The starting design was a 63-residue minibinder, three strands and a helix, set against a DUF2911 domain-containing protein from Cytophagales. All structures and outcomes here were computed rather than measured, so any statement about binding is a prediction from a modeled interface.

Target sequence: MKYFILLIFLASFTQIEAQTNGASYKMSSNTVDEMDIVIKYERLKLNGRDVWGTEIPYNMVWKPGITKPPVLTIDRAAEIGQTKLTAGSYSIFTIPGNRYWTVMITPESEVYDQEKVLTTLQVPVKSTPGKVEQMQFSINNYGYVIFAWDNIHWSFEIDPL

Starting binder: MKLLKIIILDAFDPNGTEVKDVWVYVKNDDGEEEVIILTFPPDATRDEIYAHVYEYLEELENQ

Co-folded model of the target and the binder:
């Protein structure tokens, strides 16, 4: 008997560009255990630049993007970094590191406020198998949000409740 | 959308179970490079992975 466990598409849905004040946006989405997860983030390309430790300093807060951080939207309660979050929209901020990044989830906001951080995760940095020209967030079928840009990627889990 | 390359990596899922992570580099209709990251069972063959990737890309073209 043949097995087609090969699944179901990992359906990062069609990316829709939205423009505000000259910024281009991308949108990635998936459904995991009947929870819809959407990430909207600004389009950002390398264009031959050296970004880590130069354009984007290590050990300083960086919102992935140009003007606004990524916005994560979940339609059900979920656990992220051992913190239970309700359905809603949240902003992602980071602190880049060589071996680990810190990822901070806050209520939706364009500006980082340490006092409003809801959860913090340490994510190990992994090498991409090839250069990633366009900064990307994606969501796999296990509920992992995956960041990839230039030569690094990392991920964190969204665990539906 | 135009396929540029497919890279298949042995990896682990959140539970420590072996998987194959497949990085699909494409050029979109705006001429920009993007990557699609897919996860397969560890026993997926190269032929099964490629067939799935081509089907997935075809479905994106038809949206």
């Amino acid at each position: 008997m043949k097995y087609f466990i090969l699944l179901i598409f990992l359906a990062s849905f069609t990316q829709i560009e939205a423009q505000t004040n000259g910024a281009s946006y991308k949108m990635s989405s998936n459904t995991v255990d009947e929870m819809d997860i959407v990430i909207k983030y600004e389009r950002l390309k390398l264009n031959g630049r050296d970004v880590w430790g130069t354009e984007i300093p290590y050990n300083m807060v960086w919102k992935p993007g140009i003007t606004k951080p990524p916005v994560l939207t979940i339609d059900r309660a979920a656990e992220i970094g051992q913190t239970k979050l309700t359905a809603g929209s949240y902003s992602i901020f980071t602190i880049p590191g060589n071996r680990y990044w810190t990822v901070m989830i806050t209520p939706e906001s364009e500006v980082y406020d340490q006092e409003k951080v809801l959860t913090t995760l340490q994510v190990p940095v992994k090498s991409t198998p090839g250069k990633v020209e366009q900064m990307q967030f994606s969501i796999n079928n296990y509920g992992y949000v995956i960041f990839a840009w230039d030569n690094i990627h990392w991920s964190f889990e969204i665990d539906p409740l | 959308m135009k396929l540029l390359k497919i890279i298949i990596l042995d990896a682990f899922d959140p539970n420590g179970t072996e998987v194959k992570d497949v990085w699909v580099y494409v050029k979109n209709d705006d001429g920009e490079e993007e990557v699609i990251i897919l996860t397969f069972p560890p026993d997926a063959t190269r032929d099964e992975i490629y067939a799935h990737v081509y089907e997935y890309l075809e479905e994106l073209e038809n949206q």

The binder's third strand ran along the target. Its Val35 made a backbone hydrogen bond to target Gln136 and touched Val132, while Ile37 rested on target Ile146. Binder Glu32 formed salt bridges with target Arg43 and Lys45, and Glu34 with target Lys26. Binder Ile7, Leu9, Trp23 and Tyr25 gathered around the target loop holding Pro129, and Asp13, Pro14 and Thr39 met target Tyr142. The binder's helix lay near the target's hydrophobic N-terminal stretch. Each design changed the best binder so far, the parent sequence, and was compared with it.

Design 1 changed Ile7 to Ser, Pro14 to Trp and Thr39 to Asn, and the calculation was about indifferent. Ser7 still touched target Pro129, and Trp14, in a loop, lay against target Tyr142 and Tyr144 as the proline had. Asn39 lost Tyr142, and in the shifted pose binder Glu32 lost its bridge to target Lys45. The parent sequence stayed.

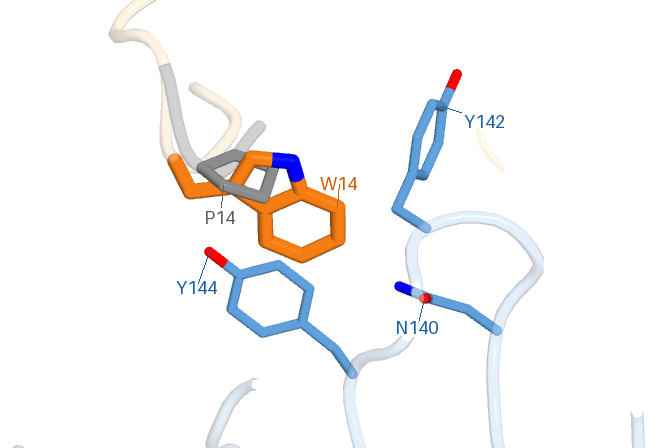
Pro14 to Trp near target Asn140, Tyr142 and Tyr144, with the old side chain gray, the new one orange and target residues blue. Only one of the repeated predictions is pictured each time, with dashes for its possible hydrogen bonds; only those that persist from model to model count as bonds in the text.

Design 2 combined Pro14 to Trp, Glu32 to Arg and Ala44 to Gln. The calculation strongly disfavored it and found no reliable pose. Trp14 had been tolerated in design 1, and loop residue Ala44 had no lasting contact to lose. The likeliest cause was Arg32, which put a positive charge where an acid had paired with target Arg43 and Lys45.

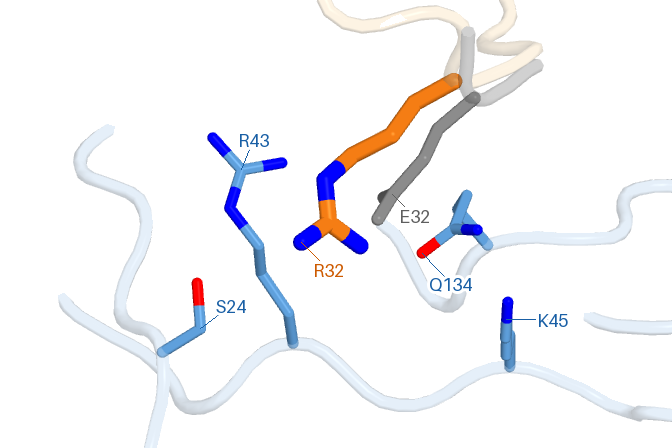
Glu32 to Arg, with target Arg43, Lys45 and Gln134.

Tyr25 to Lys, Leu38 to Met and Glu59 to Arg made design 3, which was disfavored. On the second strand, Tyr25 had rested on target Gly130 and hydrogen-bonded to its backbone, whereas the lysine only grazed target Lys131 as the pose shifted. Arg59, on the helix, lost target Phe9, and position 38 made no stable contact either way. A flat ring probably suits the exposed backbone of a glycine better than a flexible, charged chain does.

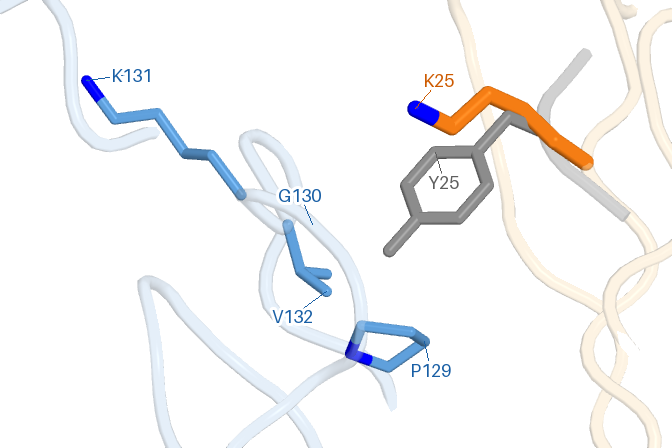
Tyr25 to Lys beside target Pro129, Gly130, Lys131 and Val132.

Design 4 carried Pro14 to Ala, His52 to Phe and Gln63 to Leu, and the calculation disfavored it. The small Ala14 kept target Tyr144 but no longer reached Tyr142, and Leu63, at the binder's tip, lost a faint touch on target Phe13 and Thr14. On the helix, Phe52 gained hydrophobic contact with target Ile5 and Phe9, which did not translate into a better prediction.

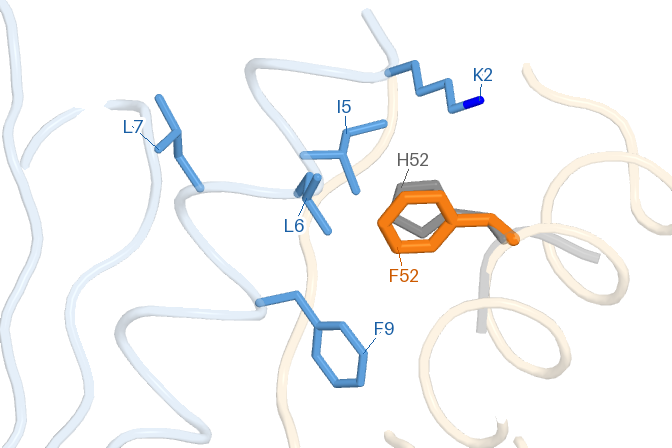
His52 to Phe, with target Ile5, Leu6, Leu7 and Phe9.

With Glu32 to Arg, Ile37 to Val and Pro41 to Gln, design 5 was heavily disfavored and had no dependable pose. Arg32 again suggested repulsion from target Arg43 and Lys45, though the shorter Val37 may also have covered target Ile146 less well. Pro41 had only brushed target Ile5.

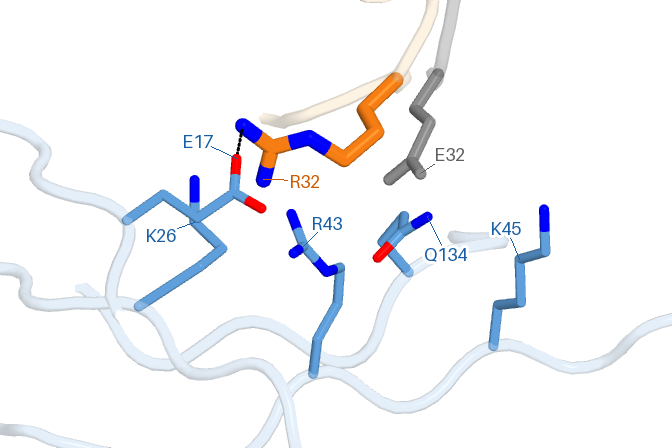
Glu32 to Arg, with target Lys26, Arg43 and Lys45.

Design 6 changed Glu34 to Ala, Val35 to Leu and Glu59 to Phe. The calculation came down hard against it, and could not place the binder with confidence. Alanine removed the charge that paired with target Lys26, leucine altered the shape facing target Val132, and position 59 had touched target Phe9. Either change on the third strand could have unsettled the interface.

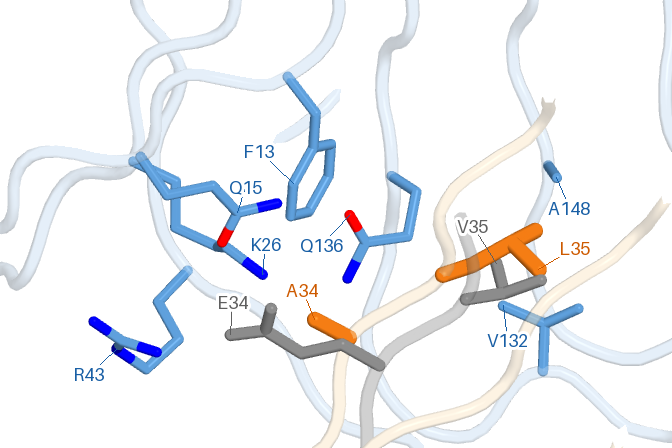
Glu34 to Ala and Val35 to Leu, with target Lys26, Val132 and Gln136.

In design 7, Trp23 to Phe, Phe40 to Met and Glu48 to Arg were together disfavored. The binder took a different pose. Phe23 kept target Thr128, Pro129 and His153 but lost Ala148, suggesting that tryptophan's larger ring system spans this patch better. Met40 and Arg48 gave up only marginal contacts with target Leu6 and Lys2.

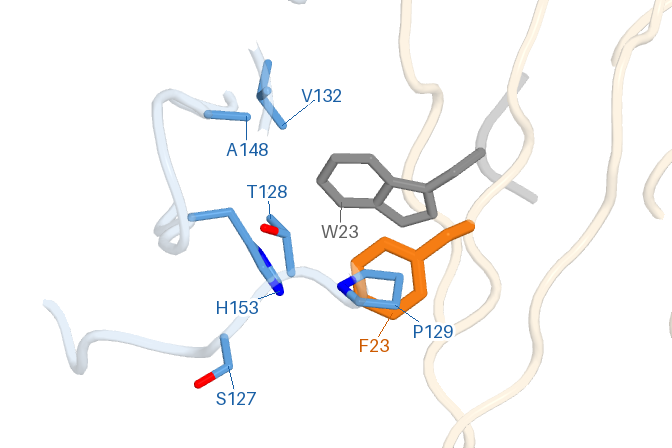
Trp23 to Phe among target Thr128, Pro129, Ala148 and His153.

Design 8 brought Glu33 to Leu, Tyr56 to Phe and Glu59 to Ile, and the calculation disfavored it. The pose shifted, Leu33 made a backbone hydrogen bond to target Gln134, and Phe56 settled against target Phe9 and Leu10, while Ile59 lost Phe9. Binder Asp13 and Thr39 also picked up target Tyr144 and Asn140, respectively. These mostly added contacts do not explain the outcome.

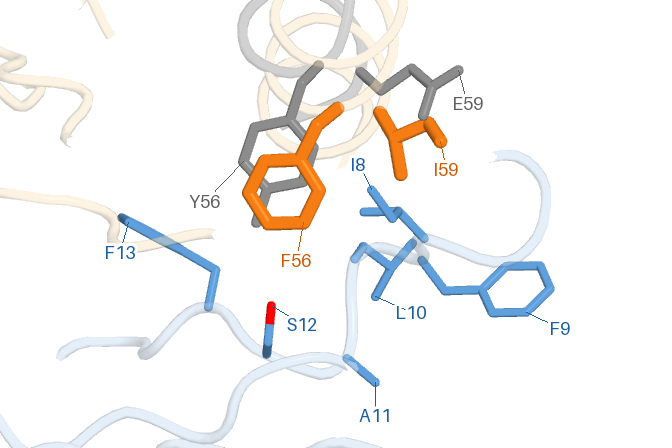
Tyr56 to Phe and Glu59 to Ile, with target Phe9, Leu10 and Ser12.

Val35 to Asp, Pro41 to Gly and Glu59 to Lys left design 9 strongly disfavored, without a trustworthy pose. Aspartate is a poor strand former and would press a charge against the nonpolar target Val132, making it a plausible cause. Gly41 may also have loosened the binder's loop, and Lys59 replaced a residue that had touched target Phe9.

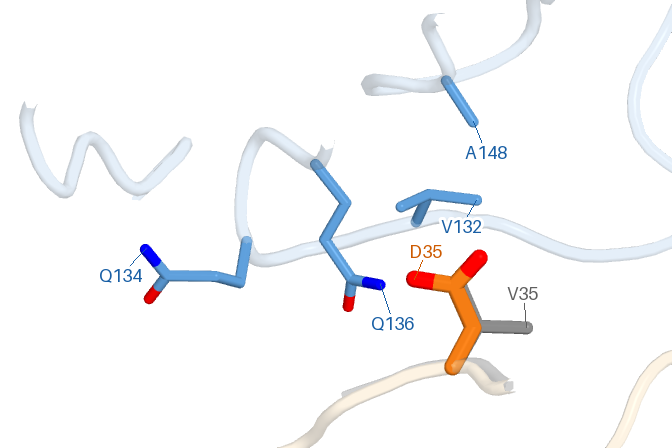
Val35 to Asp, laid onto the earlier design's pose, with target Val132 and Gln136.

Design 10 changed Pro14 to His, Asn15 to His and Glu32 to Asp, and was favored by the calculation. His14 stayed against target Tyr144 and added a backbone hydrogen bond to it, though it lost Tyr142. His15 hydrogen-bonded to target Glu157, where the asparagine had held nothing steadily. The shorter Asp32 kept the bridge to target Lys45 but not Arg43. The loop's new polar contacts may explain the gain, although no change was tested alone. This became the parent sequence.

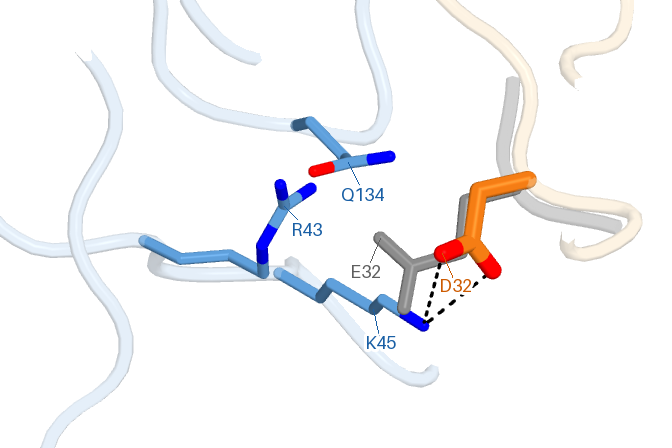
Glu32 to Asp, with target Arg43, Lys45 and Gln134.

Design 11 introduced Val35 to Glu, Phe40 to Trp and Glu59 to Val. It was sharply disfavored, and no convincing pose emerged. In the parent sequence, Phe40 only skimmed target Leu7 and Glu59 had no lasting contact, so suspicion fell on another acid replacing the valine beside target Val132.

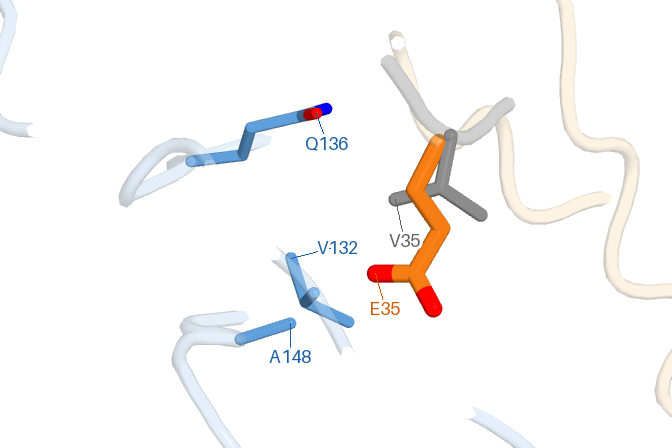
Val35 to Glu, laid onto the earlier design's pose, with target Val132, Gln136 and Ala148.

Trp23 to Gln, Ile37 to Asn and His52 to Ile gave design 12, which the calculation strongly disfavored and could not position reliably. Polar amides replaced both the ring lying on target Pro129 and its neighbors and the aliphatic chain on target Ile146, probably removing much of the hydrophobic contact. His52 had been only lightly in touch with target Leu7 and Ile8.

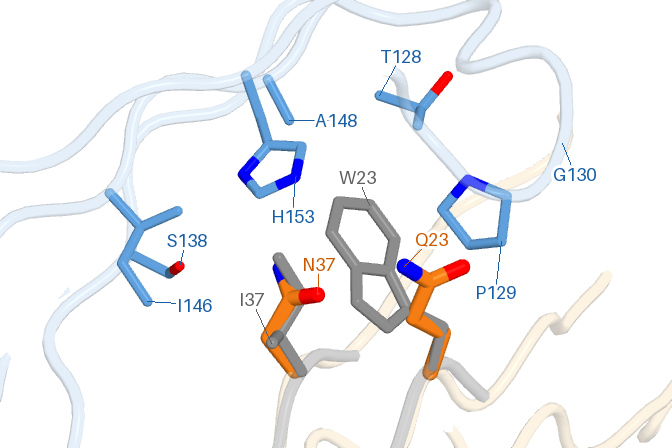
Trp23 to Gln and Ile37 to Asn, laid onto the earlier design's pose, with target Pro129, Ile146, Ala148 and His153.

Design 13 changed Phe12 to Glu, His52 to Lys and Tyr56 to Lys, and the calculation favored it. Glu12, on the first strand, just reached target Lys126, and neither lysine on the helix held a steady contact. The pose shifted, bringing binder Thr39 against target Asn140. The contacts explain little here, though charged residues may suit these apparently exposed positions better than rings. All these changes passed into the parent sequence.

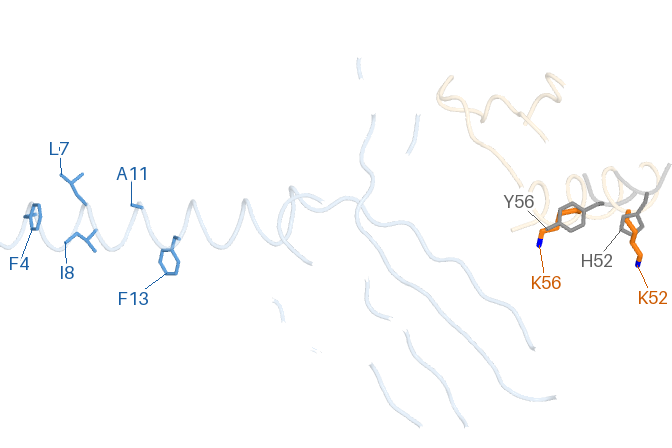
His52 to Lys and Tyr56 to Lys, with target Leu7, Ile8 and Phe13.

Design 14, with Ile7 to Val, Leu38 to Trp and Lys52 to Glu, was disfavored. Val7 kept target Pro129, Trp38 found target Leu10, and position 52 stayed clear of the target. Binder Val19 gained target Tyr142 while Thr39 lost target Asn140. No contact clearly accounts for the decline.

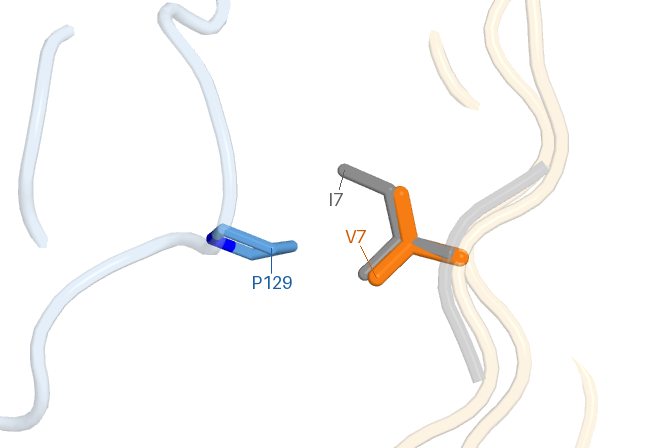
Ile7 to Val at target Pro129, with the old binder laid onto the new pose.

Design 15 paired Ile7 to Val with Asn28 to Tyr and Glu33 to Thr. The calculation favored it. Val7 again lay on target Pro129, Tyr28 lost the asparagine's faint contact with target Gln134, and Thr33 grazed target Glu133 and Gln134. Binder Asp32 gained a bridge to target Arg43, while Thr39 stopped packing against target Asn140. Threonine suits a strand and removed a negative charge near Glu133, which may have helped. Val7 had also appeared in a disfavored design, so it could not be credited alone. This became the parent sequence.

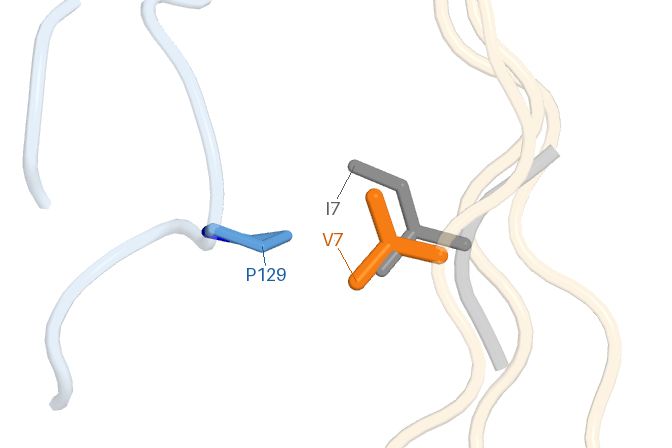
Ile7 to Val against target Pro129.

Asp13 to Asn, Val35 to Thr and Ile37 to Pro made design 16, which was strongly disfavored. Asn13 kept only a weak hold on target Tyr144. Thr35 retained target Val132 and the backbone bond to Gln136, and Pro37 touched target Ser138 and Ile146. The contacts thus looked largely intact, but proline lacks a backbone NH and tends to distort strands, and threonine put a hydroxyl at a nonpolar site. Either may have mattered.

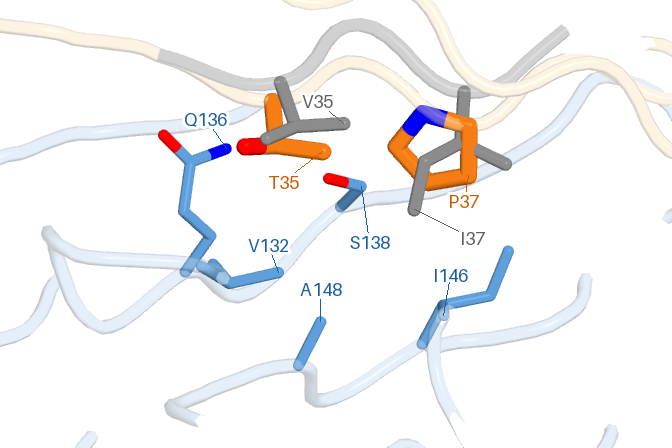
Val35 to Thr and Ile37 to Pro, with target Val132, Gln136, Ser138 and Ile146.

The best overall was design 15, which accumulated the changes of designs 10, 13 and 15. The calculation strongly favored it over the start, and its predicted interface was confident.

Final binder: MKLLKIVILDAEDHHGTEVKDVWVYVKYDDGDTEVIILTFPPDATRDEIYAKVYEKLEELENQ

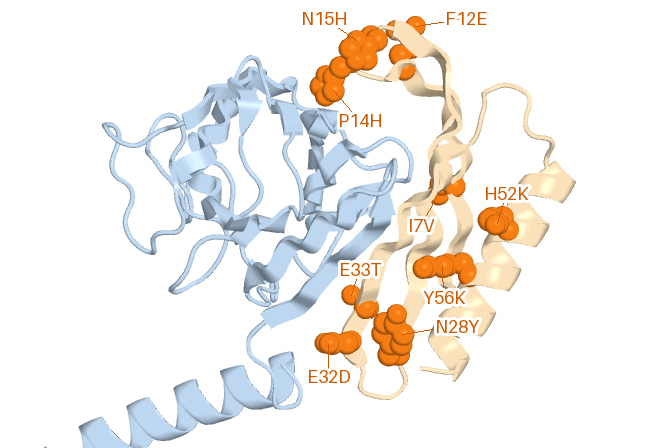
The whole final complex, with the target pale blue, the binder pale orange and side chains that differ from the start as orange spheres.

Because changes came in groups, the lessons for single positions are inferences. The predictions favor an undistorted third strand with nonpolar, beta-branched side chains: binder Val35 on target Val132, with its backbone bonded to Gln136, and Ile37 on target Ile146. Every design that altered either was strongly disfavored. They also favor binder Trp23 across target Thr128, Pro129, Ala148 and His153, Tyr25 on target Gly130, and aliphatic residues at binder positions 7 and 9 against Pro129.

Around that core, the predictions favor acids at binder position 32, facing target Arg43 and Lys45, and at 34, facing target Lys26. They favor hydrogen-bonding partners too, with binder His14 at target Tyr144 and Ser155, His15 at target Glu157, and Thr39 at target Asn140. They argue against a positive charge at binder position 32, an acid at 35, proline at 37 and smaller side chains at 23 or 25. Added hydrophobic contact with the target's N-terminal stretch appeared only in disfavored designs, so the predictions give no reason to pursue it.